Mutating a minibinder against GreA from Dehalococcoides mccartyi

The target is the transcription elongation factor GreA from Dehalococcoides mccartyi, and the binder is a helical protein of 94 residues. All structures and changes in binding described here are computed, and none has been checked by experiment.

Target sequence: MVEKIPMTASGYKKLEDELSTLKVKRIDVIEEMRLAAMDKDMRENAPYHAAKEQRGQIEGRIKEIEHELKYADVSEYTDTNTSKVNMGSTVKLRDPKNGECCTYTLVSPKEIEPLKGKISASSPIGKAVFNRNKGEQIEIEVPSGTLQYIIEDISF

Starting design: MELEFSEEEVRFLLEQIREIRKAKTERDLQKWLAIFGGHKNPAFPVVYYGVYRIMEERGWAEYSEEKKEKWFKDLSPERREEIERELDRLMKEV

Predicted complex (target, then binder):
């Protein structure tokens, strides 16, 4: 079973750009290996082995990106702006009881950085804000109880 | 069977535990539960257990075994024990 990978249009574009860059870099590294292998003394060919290792890292990253692009789910994240929370949205949530605010950005599971506010759409916060408008009161269910916030701002 | 985390994962977990210990209210801790839920990363249950342990230590919440079973049904008892041991180790480092 292969899970779909939610991502923004900009995230998808960044992966495409990285893939293109890596494919060019792969060509360069293969040439470096070819040139290094023309050295008649192969007993100690550190340049060849360094390039070979770098190629392995590049090939691995290429395969990784190709997999992510193949299973990417980008449908609602095209370049059209919406008023509703989507993948890639940054939401500001206000606690109506004390006015405290917190800010989160919805990112793919591999991009999660909780201390920087980058959270999963499948998290309790992500589920509660997804497809909601500015000004809506949301209720976030967690194992310990329920949190209430108001969506104060949505940016992209 | 022991949980093995990379140095980066251990650093991440220590950062979370330090922040969790700074919480002044139950509501502050509930935010961590709202952030880390629904994710398959094996380090995230350690954060959950850290939150629950602190809430119980401070008397802010009480979690019956039935309630824990409901919320952790995808984790075997053996796995839960591994998480508790890793949490114990990490909390000694902060």
């Amino acid at each position: 079973m292969v899970e779909k990978i939610p991502m923004t249009a900009s995230g998808y574009k960044k992966l495409e750009d990285e893939l293109s860059t890596l494919k060019v870099k792969r060509i360069d590294v293969i040439e470096e290996m070819r040139l290094a292998a023309m050295d008649k003394d192969m007993r100690e060919n550190a340049p060849y082995h360094a390039a070979k290792e770098q190629r392995g890292q590049i090939e691995g990253r290429i395969k990784e990106i190709e997999h992510e692009l193949k299973y990417a789910d980008v449908s609602e994240y095209t370049d059209t702006n919406t008023s509703k929370v989507n993948m890639g949205s940054t939401v500001k949530l206000r606690d109506p009881k004390n006015g405290e605010c917190c800010t989160y950005t919805l990112v793919s599971p591999k991009e999660i950085e909780p201390l920087k506010g980058k959270i999963s759409a499948s998290s309790p916060i992500g589920k509660a804000v997804f497809n909601r408008n500015k000004g809506e009161q949301i209720e976030i269910e967690v194992p310990s109880g329920t949190l209430q916030y108001i969506i104060e701002d949505i940016s992209f | 069977m022991e949980l093995e985390f990379s140095e980066e994962e251990v650093r991440f977990l220590l950062e979370q535990i330090r922040e969790i210990r700074k919480a002044k209210t139950e509501r502050d801790l509930q935010k961590w539960l709202a952030i880390f839920g629904g994710h398959k990363n094996p380090a995230f249950p350690v954060v959950y257990y850290g939150v629950y342990r602190i809430m119980e230590e401070r008397g802010w919440a009480e979690y019956s075994e039935e309630k824990k079973e409901k919320w952790f049904k995808d984790l075997s008892p053996e796995r839960r024990e591994e998480i508790e041991r890793e949490l114990d180790r990490l909390m000694k480092e902060v």

The starting design rests mainly on its second helix. There, binder Leu33 lies against target Val142 and Pro143, Ala34 meets target Ile125, and Ile35 sits among target Tyr104, Pro114 and Ile119. Binder Arg27 and Lys31 form salt bridges with target Asp95 and Glu100, respectively, and Gln30 hydrogen bonds to target Ser144. The first helix covers target Pro114 and Leu115, while binder Met55, Tyr63 and Trp71 reach the target's Pro143–Ser144 loop. Each step mutates the parent, meaning the best design so far.

Step 1 is L33E, in the second helix, where the leucine packs against target Val142 and Pro143. The mutation is predicted to improve binding. Glu33 keeps that packing and adds hydrogen bonds to target Ser144, including its backbone. Its methylene groups probably stand in for the leucine while its carboxylate satisfies the polar loop. Elsewhere, binder Trp32 meets target Leu115, Tyr63 meets target Pro143, and Lys70 pairs with target Glu141. This variant becomes the parent.

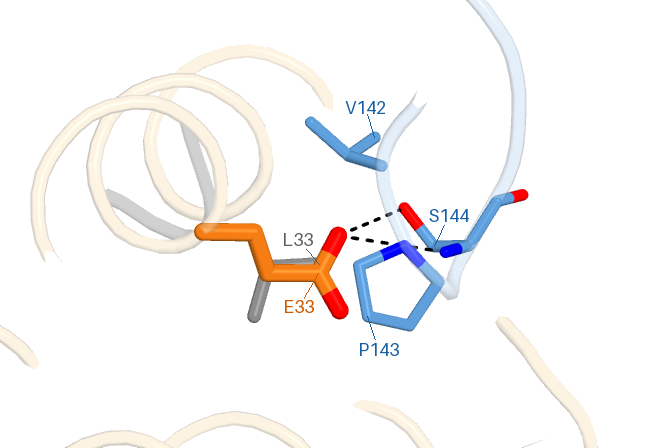
L33E beside target Val142, Pro143 and Ser144, with the old side chain in gray, the new one in orange and target residues in blue. Throughout, dashed lines are the polar contacts of just the one model drawn; only those that persist from model to model count as bonds in the text.

Step 2 combines R27D, K31E, E33K and G38N. In the parent, Arg27 pairs with target Asp95 and leans on Leu147, Lys31 grazes target Glu100, Leu147 and Tyr149, Glu33 holds the target's Ser144 loop, and Gly38 brushes target Ser120 and Ser122. The predicted effect is strongly negative, and the parent stays. The variant has no reliable bound position. Placing acids near target Asp95 and Glu100 could cause repulsion, and lysine cannot accept hydrogen bonds as Glu33 does, but the causes cannot be separated.

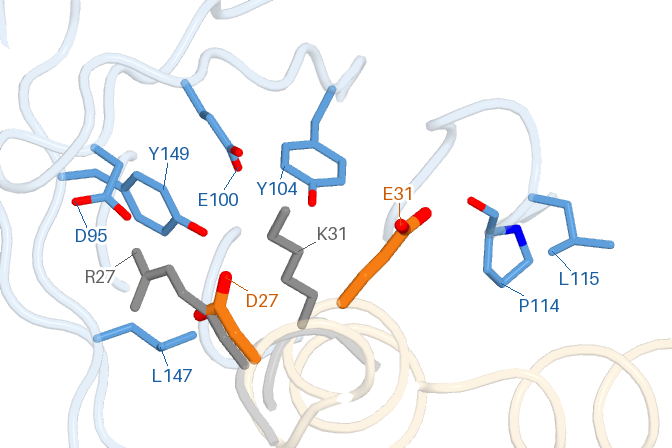
R27D and K31E, with the variant laid onto the parent's pose, near target Asp95, Glu100, Leu147 and Tyr149.

Step 3 makes E33N alone, replacing the glutamate that lies on target Val142 and Pro143 and bonds to Ser144. This is predicted to be very damaging and is dropped. Again no dependable complex emerges. Asparagine is uncharged and a carbon shorter, so it may provide neither the packing nor the reach to the serine.

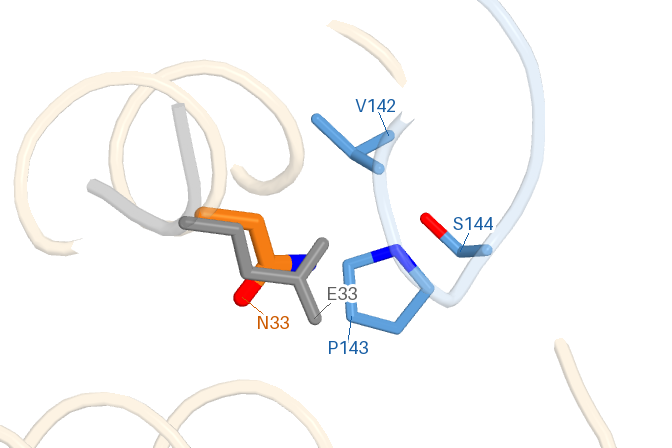
E33N beside target Val142, Pro143 and Ser144.

Step 4 is G37A, in the loop after the second helix, where the glycine only skims target Ser122, Ser123 and Pro124. It is predicted to be tolerated, with essentially no change. Ala37 packs against target Pro143, so there seems to be room for a methyl group but little to gain from it. The parent keeps its glycine.

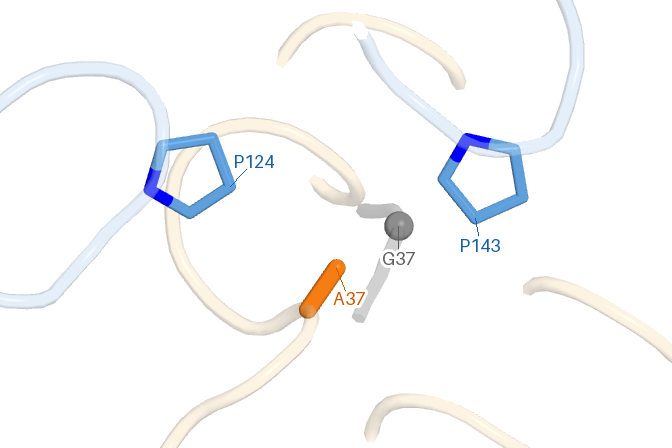
G37A with target Pro124 and Pro143.

Step 5 brings together E26T, Q30H, G38H and H39M. Glu26 grazes target Ser144, while Gln30 hydrogen bonds to it and packs on target Val142 and Leu147. In the binder's loop, Gly38 lies lightly against target Ser120 and Ser122, and His39 rests on target Ile112 and Ser120. The set is predicted to impair binding and is not kept. His30 retains the glutamine's partners, His38 only brushes target Ser122, and neither Thr26 nor Met39 makes a lasting contact. Binder Tyr52 gains target Pro143. The lost packing at position 39 may contribute, though no mutation is isolated.

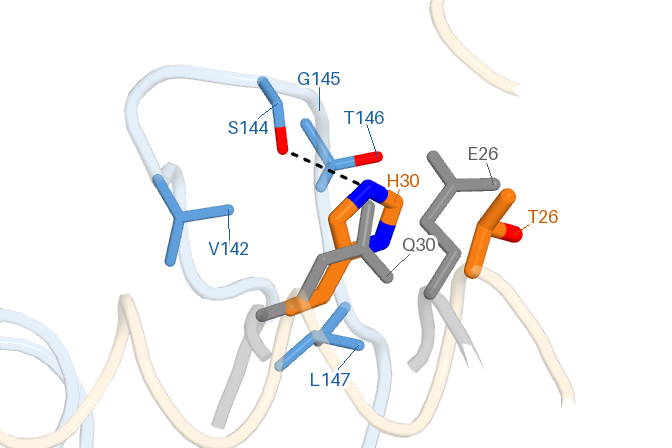
Q30H and E26T near target Val142, Ser144 and Leu147.

Step 6 introduces K31L, K40P, Y48F and Y52M. Lys31 is at the fringe of target Glu100, Leu147 and Tyr149, Tyr48 in the third helix packs on target Pro143, and Lys40 and Tyr52 have no consistent partner. Together they are predicted to be advantageous, and all are carried forward. Leu31 packs against target Tyr149, Phe48 stays on Pro143, Pro40 grazes target Pro109, and Met52 makes no regular contact. Gln30 slips off target Val142. Leucine plausibly suits the hydrophobic strand surface better than a loosely held lysine, and proline may stiffen the loop, but the credit belongs to the group.

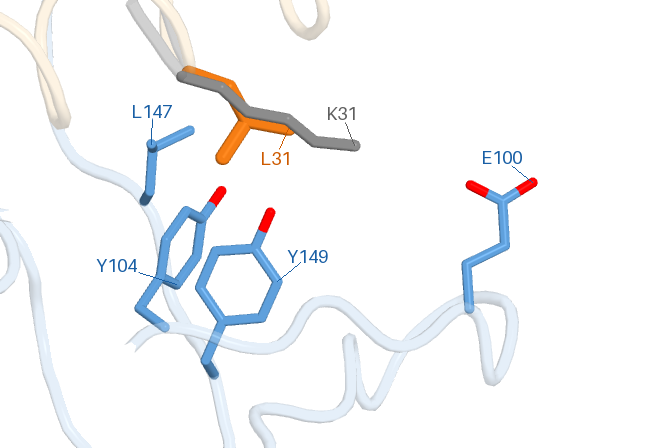
K31L among target Glu100, Tyr104, Leu147 and Tyr149.

Step 7 is A34F. The alanine packs on target Ile125, and the two share a backbone-to-backbone hydrogen bond. Binding is predicted to be severely impaired, so Ala34 stays. No convincing bound arrangement is found. A backbone hydrogen bond requires the chains to come close, and a phenyl ring probably has no room between them.

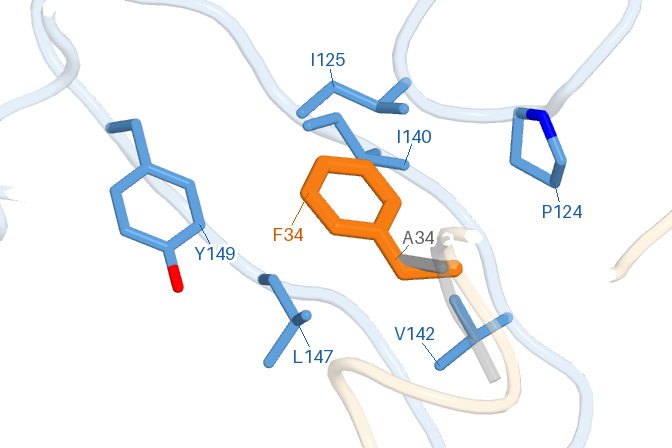
A34F with target Pro124, Ile125, Ile140, Val142, Leu147 and Tyr149.

Step 8 combines L31F, A34T, G37A and F44M. Leu31 rests on target Tyr149, Ala34 is bonded to target Ile125, Gly37 skims the target between Ser120 and Pro124, and Phe44 in the third helix covers target Ile112 and Pro114. The predicted effect is negative, and the parent is unchanged. Phe31 packs on target Tyr104 instead, Ala37 grazes target Pro124, and Met44 loses steady contact. Thr34 touches its surroundings only lightly and lacks the backbone bond. Its branched side chain may hold the helix away, which would agree with step 7, although the other mutations could share the blame.

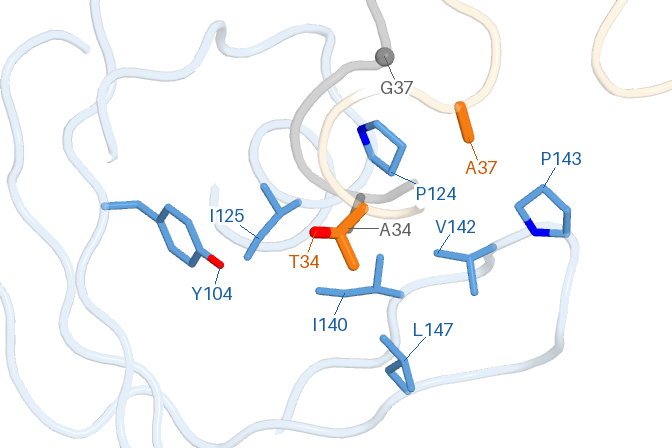
A34T and G37A near target Tyr104, Pro124, Ile125, Val142 and Pro143.

Step 9 is E26K, early in the second helix, where the glutamate now has no steady target contact. The mutation is predicted to improve binding and joins the parent. Lys26 merely grazes target Ser144, while Gln30 regains target Val142 and Arg27 leaves target Leu147. These contacts do not explain the gain. One possibility is a better charge match to a site bordered by target Asp95, Glu100 and Glu141.

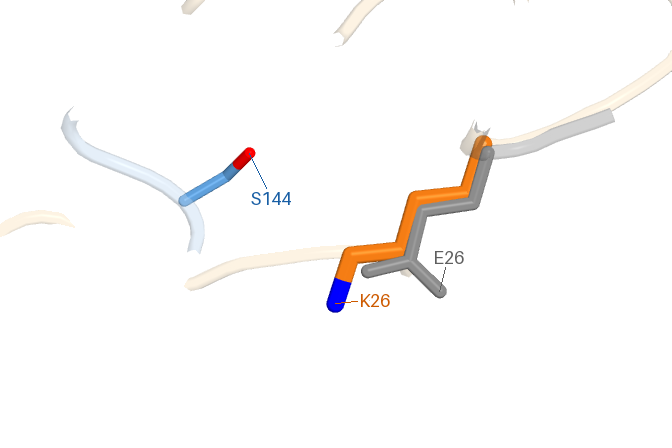
E26K near target Ser144.

Step 10, E33L, returns the starting residue to the position that packs on target Val142 and Pro143 and bonds to Ser144. The predicted effect is large and negative, and the glutamate is retained. Leu33 still packs on the valine and proline, but the hydrogen bonds vanish, and binder Tyr63 loses target Ser144. With steps 1 and 3, this suggests that the position needs both length and a polar tip.

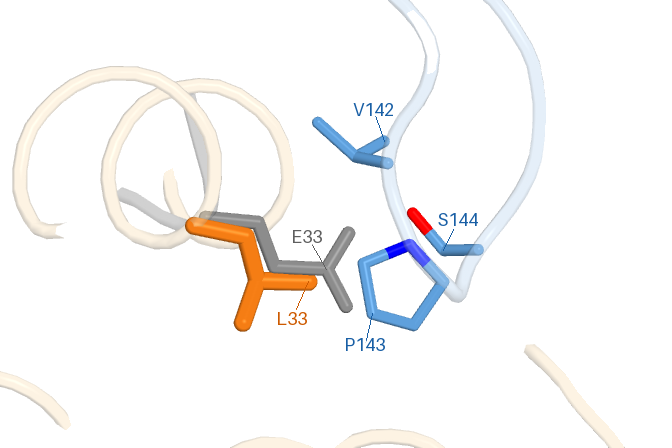
E33L beside target Val142, Pro143 and Ser144.

Step 11 makes L31I, A34N, I35S and M55V. Leu31 lies on target Tyr149, Ala34 on target Ile125, and Ile35 on target Tyr104, Pro114 and Ile119, while Met55 grazes target Ser144. The combination is predicted to be highly damaging and is discarded. Ile31 moves to target Pro114 and Leu115, Asn34 trades the backbone bond for hydrogen bonds to target Tyr104 and Tyr149, Ser35 keeps only Pro114, and Val55 has no steady partner. Lys26 bonds to target Ser144, but Gln30 no longer does, and Arg27 loses its salt bridge. The helix appears to shift, with new polar contacts failing to make up for its original fit.

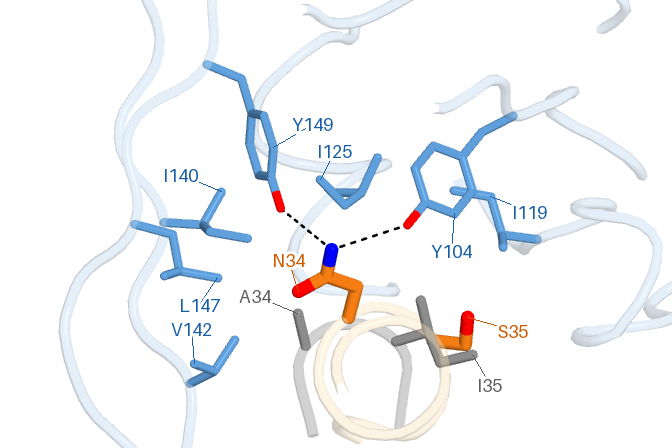
A34N and I35S, with the old binder laid onto the new pose, near target Tyr104, Ile119, Ile125 and Tyr149.

Step 12 is I35D alone, at the isoleucine nestled among target Tyr104, Pro114 and Ile119. It is predicted to impair binding greatly, and the parent stands. Asp35 hydrogen bonds to the backbone of target Leu115 but gives up the packing. That bond probably cannot repay the cost of moving a charge out of water into a hydrophobic patch.

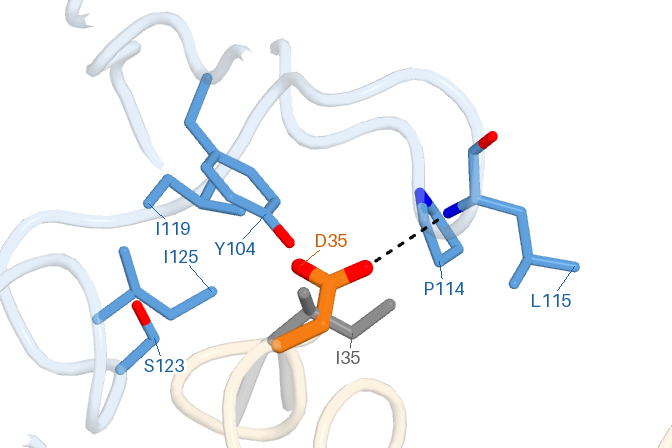
I35D among target Tyr104, Pro114, Leu115, Ile119 and Ile125.

Step 13 pairs M1G with Q16N. Met1 has no regular target contact, and Gln16 in the first helix packs on target Leu115. The predicted effect is positive, and both mutations enter the parent. Gly1 stays free and Asn16 remains on Leu115, while binder Phe12 gains target Pro114 and Glu19 gains target Leu115. The hydrogen bond to the target's Ser144 backbone passes from Glu33 to Gln30. The shorter amide may let the first helix settle closer, though it is not tested separately.

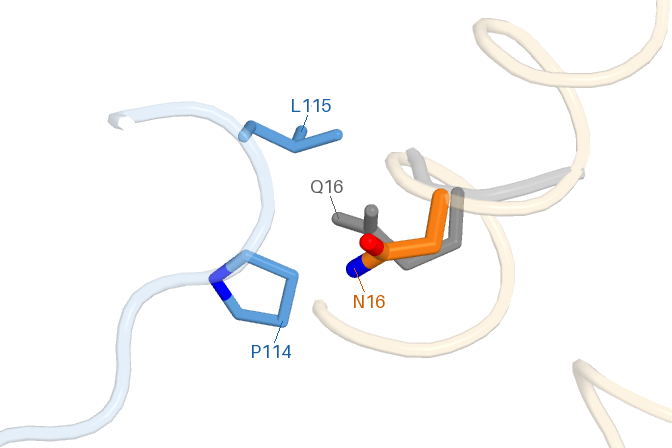
Q16N, with the old binder laid onto the new pose, beside target Pro114 and Leu115.

Step 14 pairs Y63F with K92E. Tyr63, in a loop, packs on target Pro143 and Ser144, and Lys92 in the fifth helix has no steady contact. The pair is predicted to be strongly damaging and is left behind. Phe63 keeps the same partners and Glu92 gains none. Among small shifts elsewhere, Trp32 loses target Pro114 and Ile35 loses target Ile125, while Met55 gains target Ser144. The contacts do not account for so large a loss, which could come from the missing hydroxyl, the charge reversal or both.

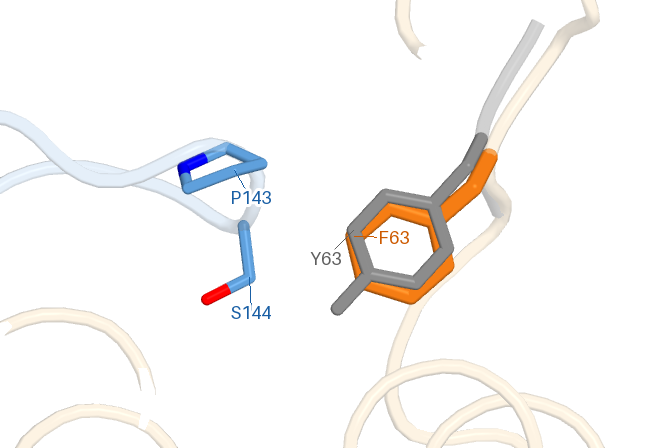
Y63F beside target Pro143 and Ser144.

Step 15 combines K26Y, R27Q, I35D and F44A. Lys26 grazes target Ser144, and Arg27 pairs with target Asp95 and bonds to Tyr149. Ile35 packs on target Tyr104, Pro114, Ile119 and Ile125, and Phe44 on target Ile112 and Pro114. A large negative effect is predicted, so none is adopted. Tyr26 packs on Ser144 and bonds to its backbone, and Gln27 hydrogen bonds to Asp95 and Tyr149 without a salt bridge. Asp35 retains only Tyr104, Ala44 loses contact, and Phe12 leaves target Pro114. Given step 12, I35D alone could explain much of the loss.

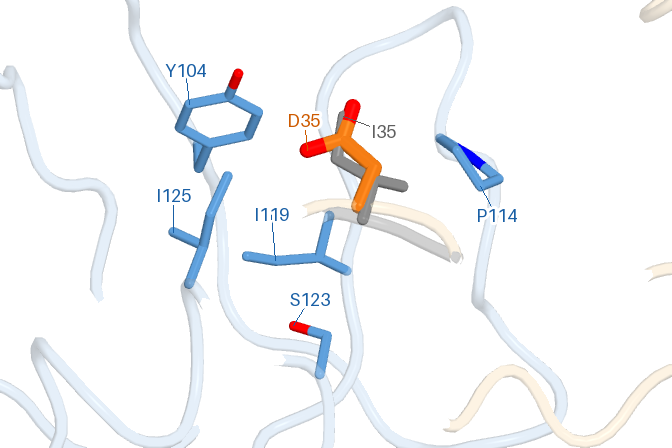
I35D with target Tyr104, Pro114, Ile119, Ser123 and Ile125.

Step 16 is E4K with F44L. Glu4 has no steady target partner, while Phe44 spans target Ile112 and Pro114. These mutations are predicted to be tolerated, leaving binding about level, and the parent is kept. Lys4 stays free and Leu44 holds only Ile112. Binder Lys70 pairs with target Glu141 and Glu33 regains the Ser144 backbone, perhaps offsetting thinner packing at Gln30, Trp32 and Ile35. An aromatic ring does not seem essential at position 44.

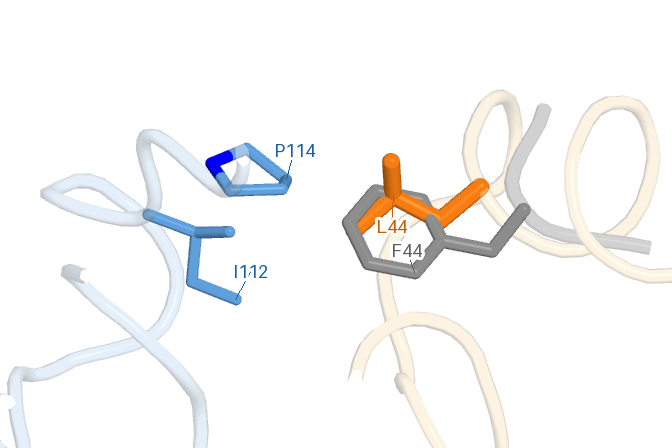
F44L beside target Ile112 and Pro114.

Step 17 makes Q30H alone. The glutamine packs on target Val142 and Leu147 and hydrogen bonds to Ser144, including its backbone. The mutation is predicted to impair binding sharply and is rejected. His30 keeps Leu147 and a bond to Ser144 but loses Val142 and the backbone bond. Leu31 also loses target Leu147, and Trp32 loses target Pro114. The rigid ring probably fits less well than a flexible amide, and may have contributed to the decline in step 5 even though its contacts survived there.

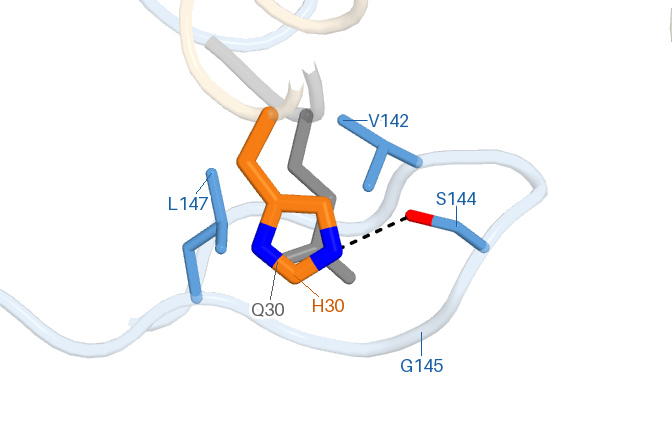
Q30H among target Val142, Ser144, Gly145 and Leu147.

The best design is the parent made in step 13, carrying M1G, Q16N, E26K, K31L, L33E, K40P, Y48F and Y52M. Its interface is confidently modelled, and it is predicted to bind far better than the starting design.

Final design: GELEFSEEEVRFLLENIREIRKAKTKRDLQLWEAIFGGHPNPAFPVVFYGVMRIMEERGWAEYSEEKKEKWFKDLSPERREEIERELDRLMKEV

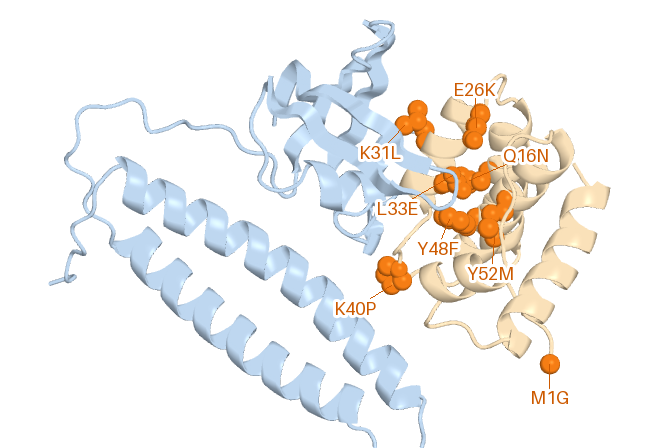
The whole final complex, with the target in pale blue, the binder in pale orange and side chains that differ from the start as orange spheres.

For this target, the predictions favor a closely fitted second helix. Binder positions 30 and 33 do best with long, flexible, polar side chains, glutamine and glutamate respectively, that pack on target Val142 and hydrogen bond to Ser144. Position 34 favors a small residue, alanine, that allows the backbone bond to target Ile125. Position 35 favors hydrophobic isoleucine against target Tyr104, Pro114, Ile119 and Ile125. Lysine is preferred to glutamate at 26. With less certainty, because they change only in groups, the predictions support Arg27 opposite target Asp95, Leu31 on target Leu147 and Tyr149, and Asn16 on target Leu115. Around this core, binder Phe48, Tyr63 and Trp71 surround target Pro143, and phenylalanine or leucine at 44 covers target Ile112.

The predictions argue against bulk at 34, aspartate at 35, histidine at 30, and leucine or asparagine at 33. More tentatively, they disfavor acids facing target Asp95 and Glu100, and the pairing of Y63F with K92E. New hydrogen bonds are not predicted to help when they come at the expense of the helix's central packing.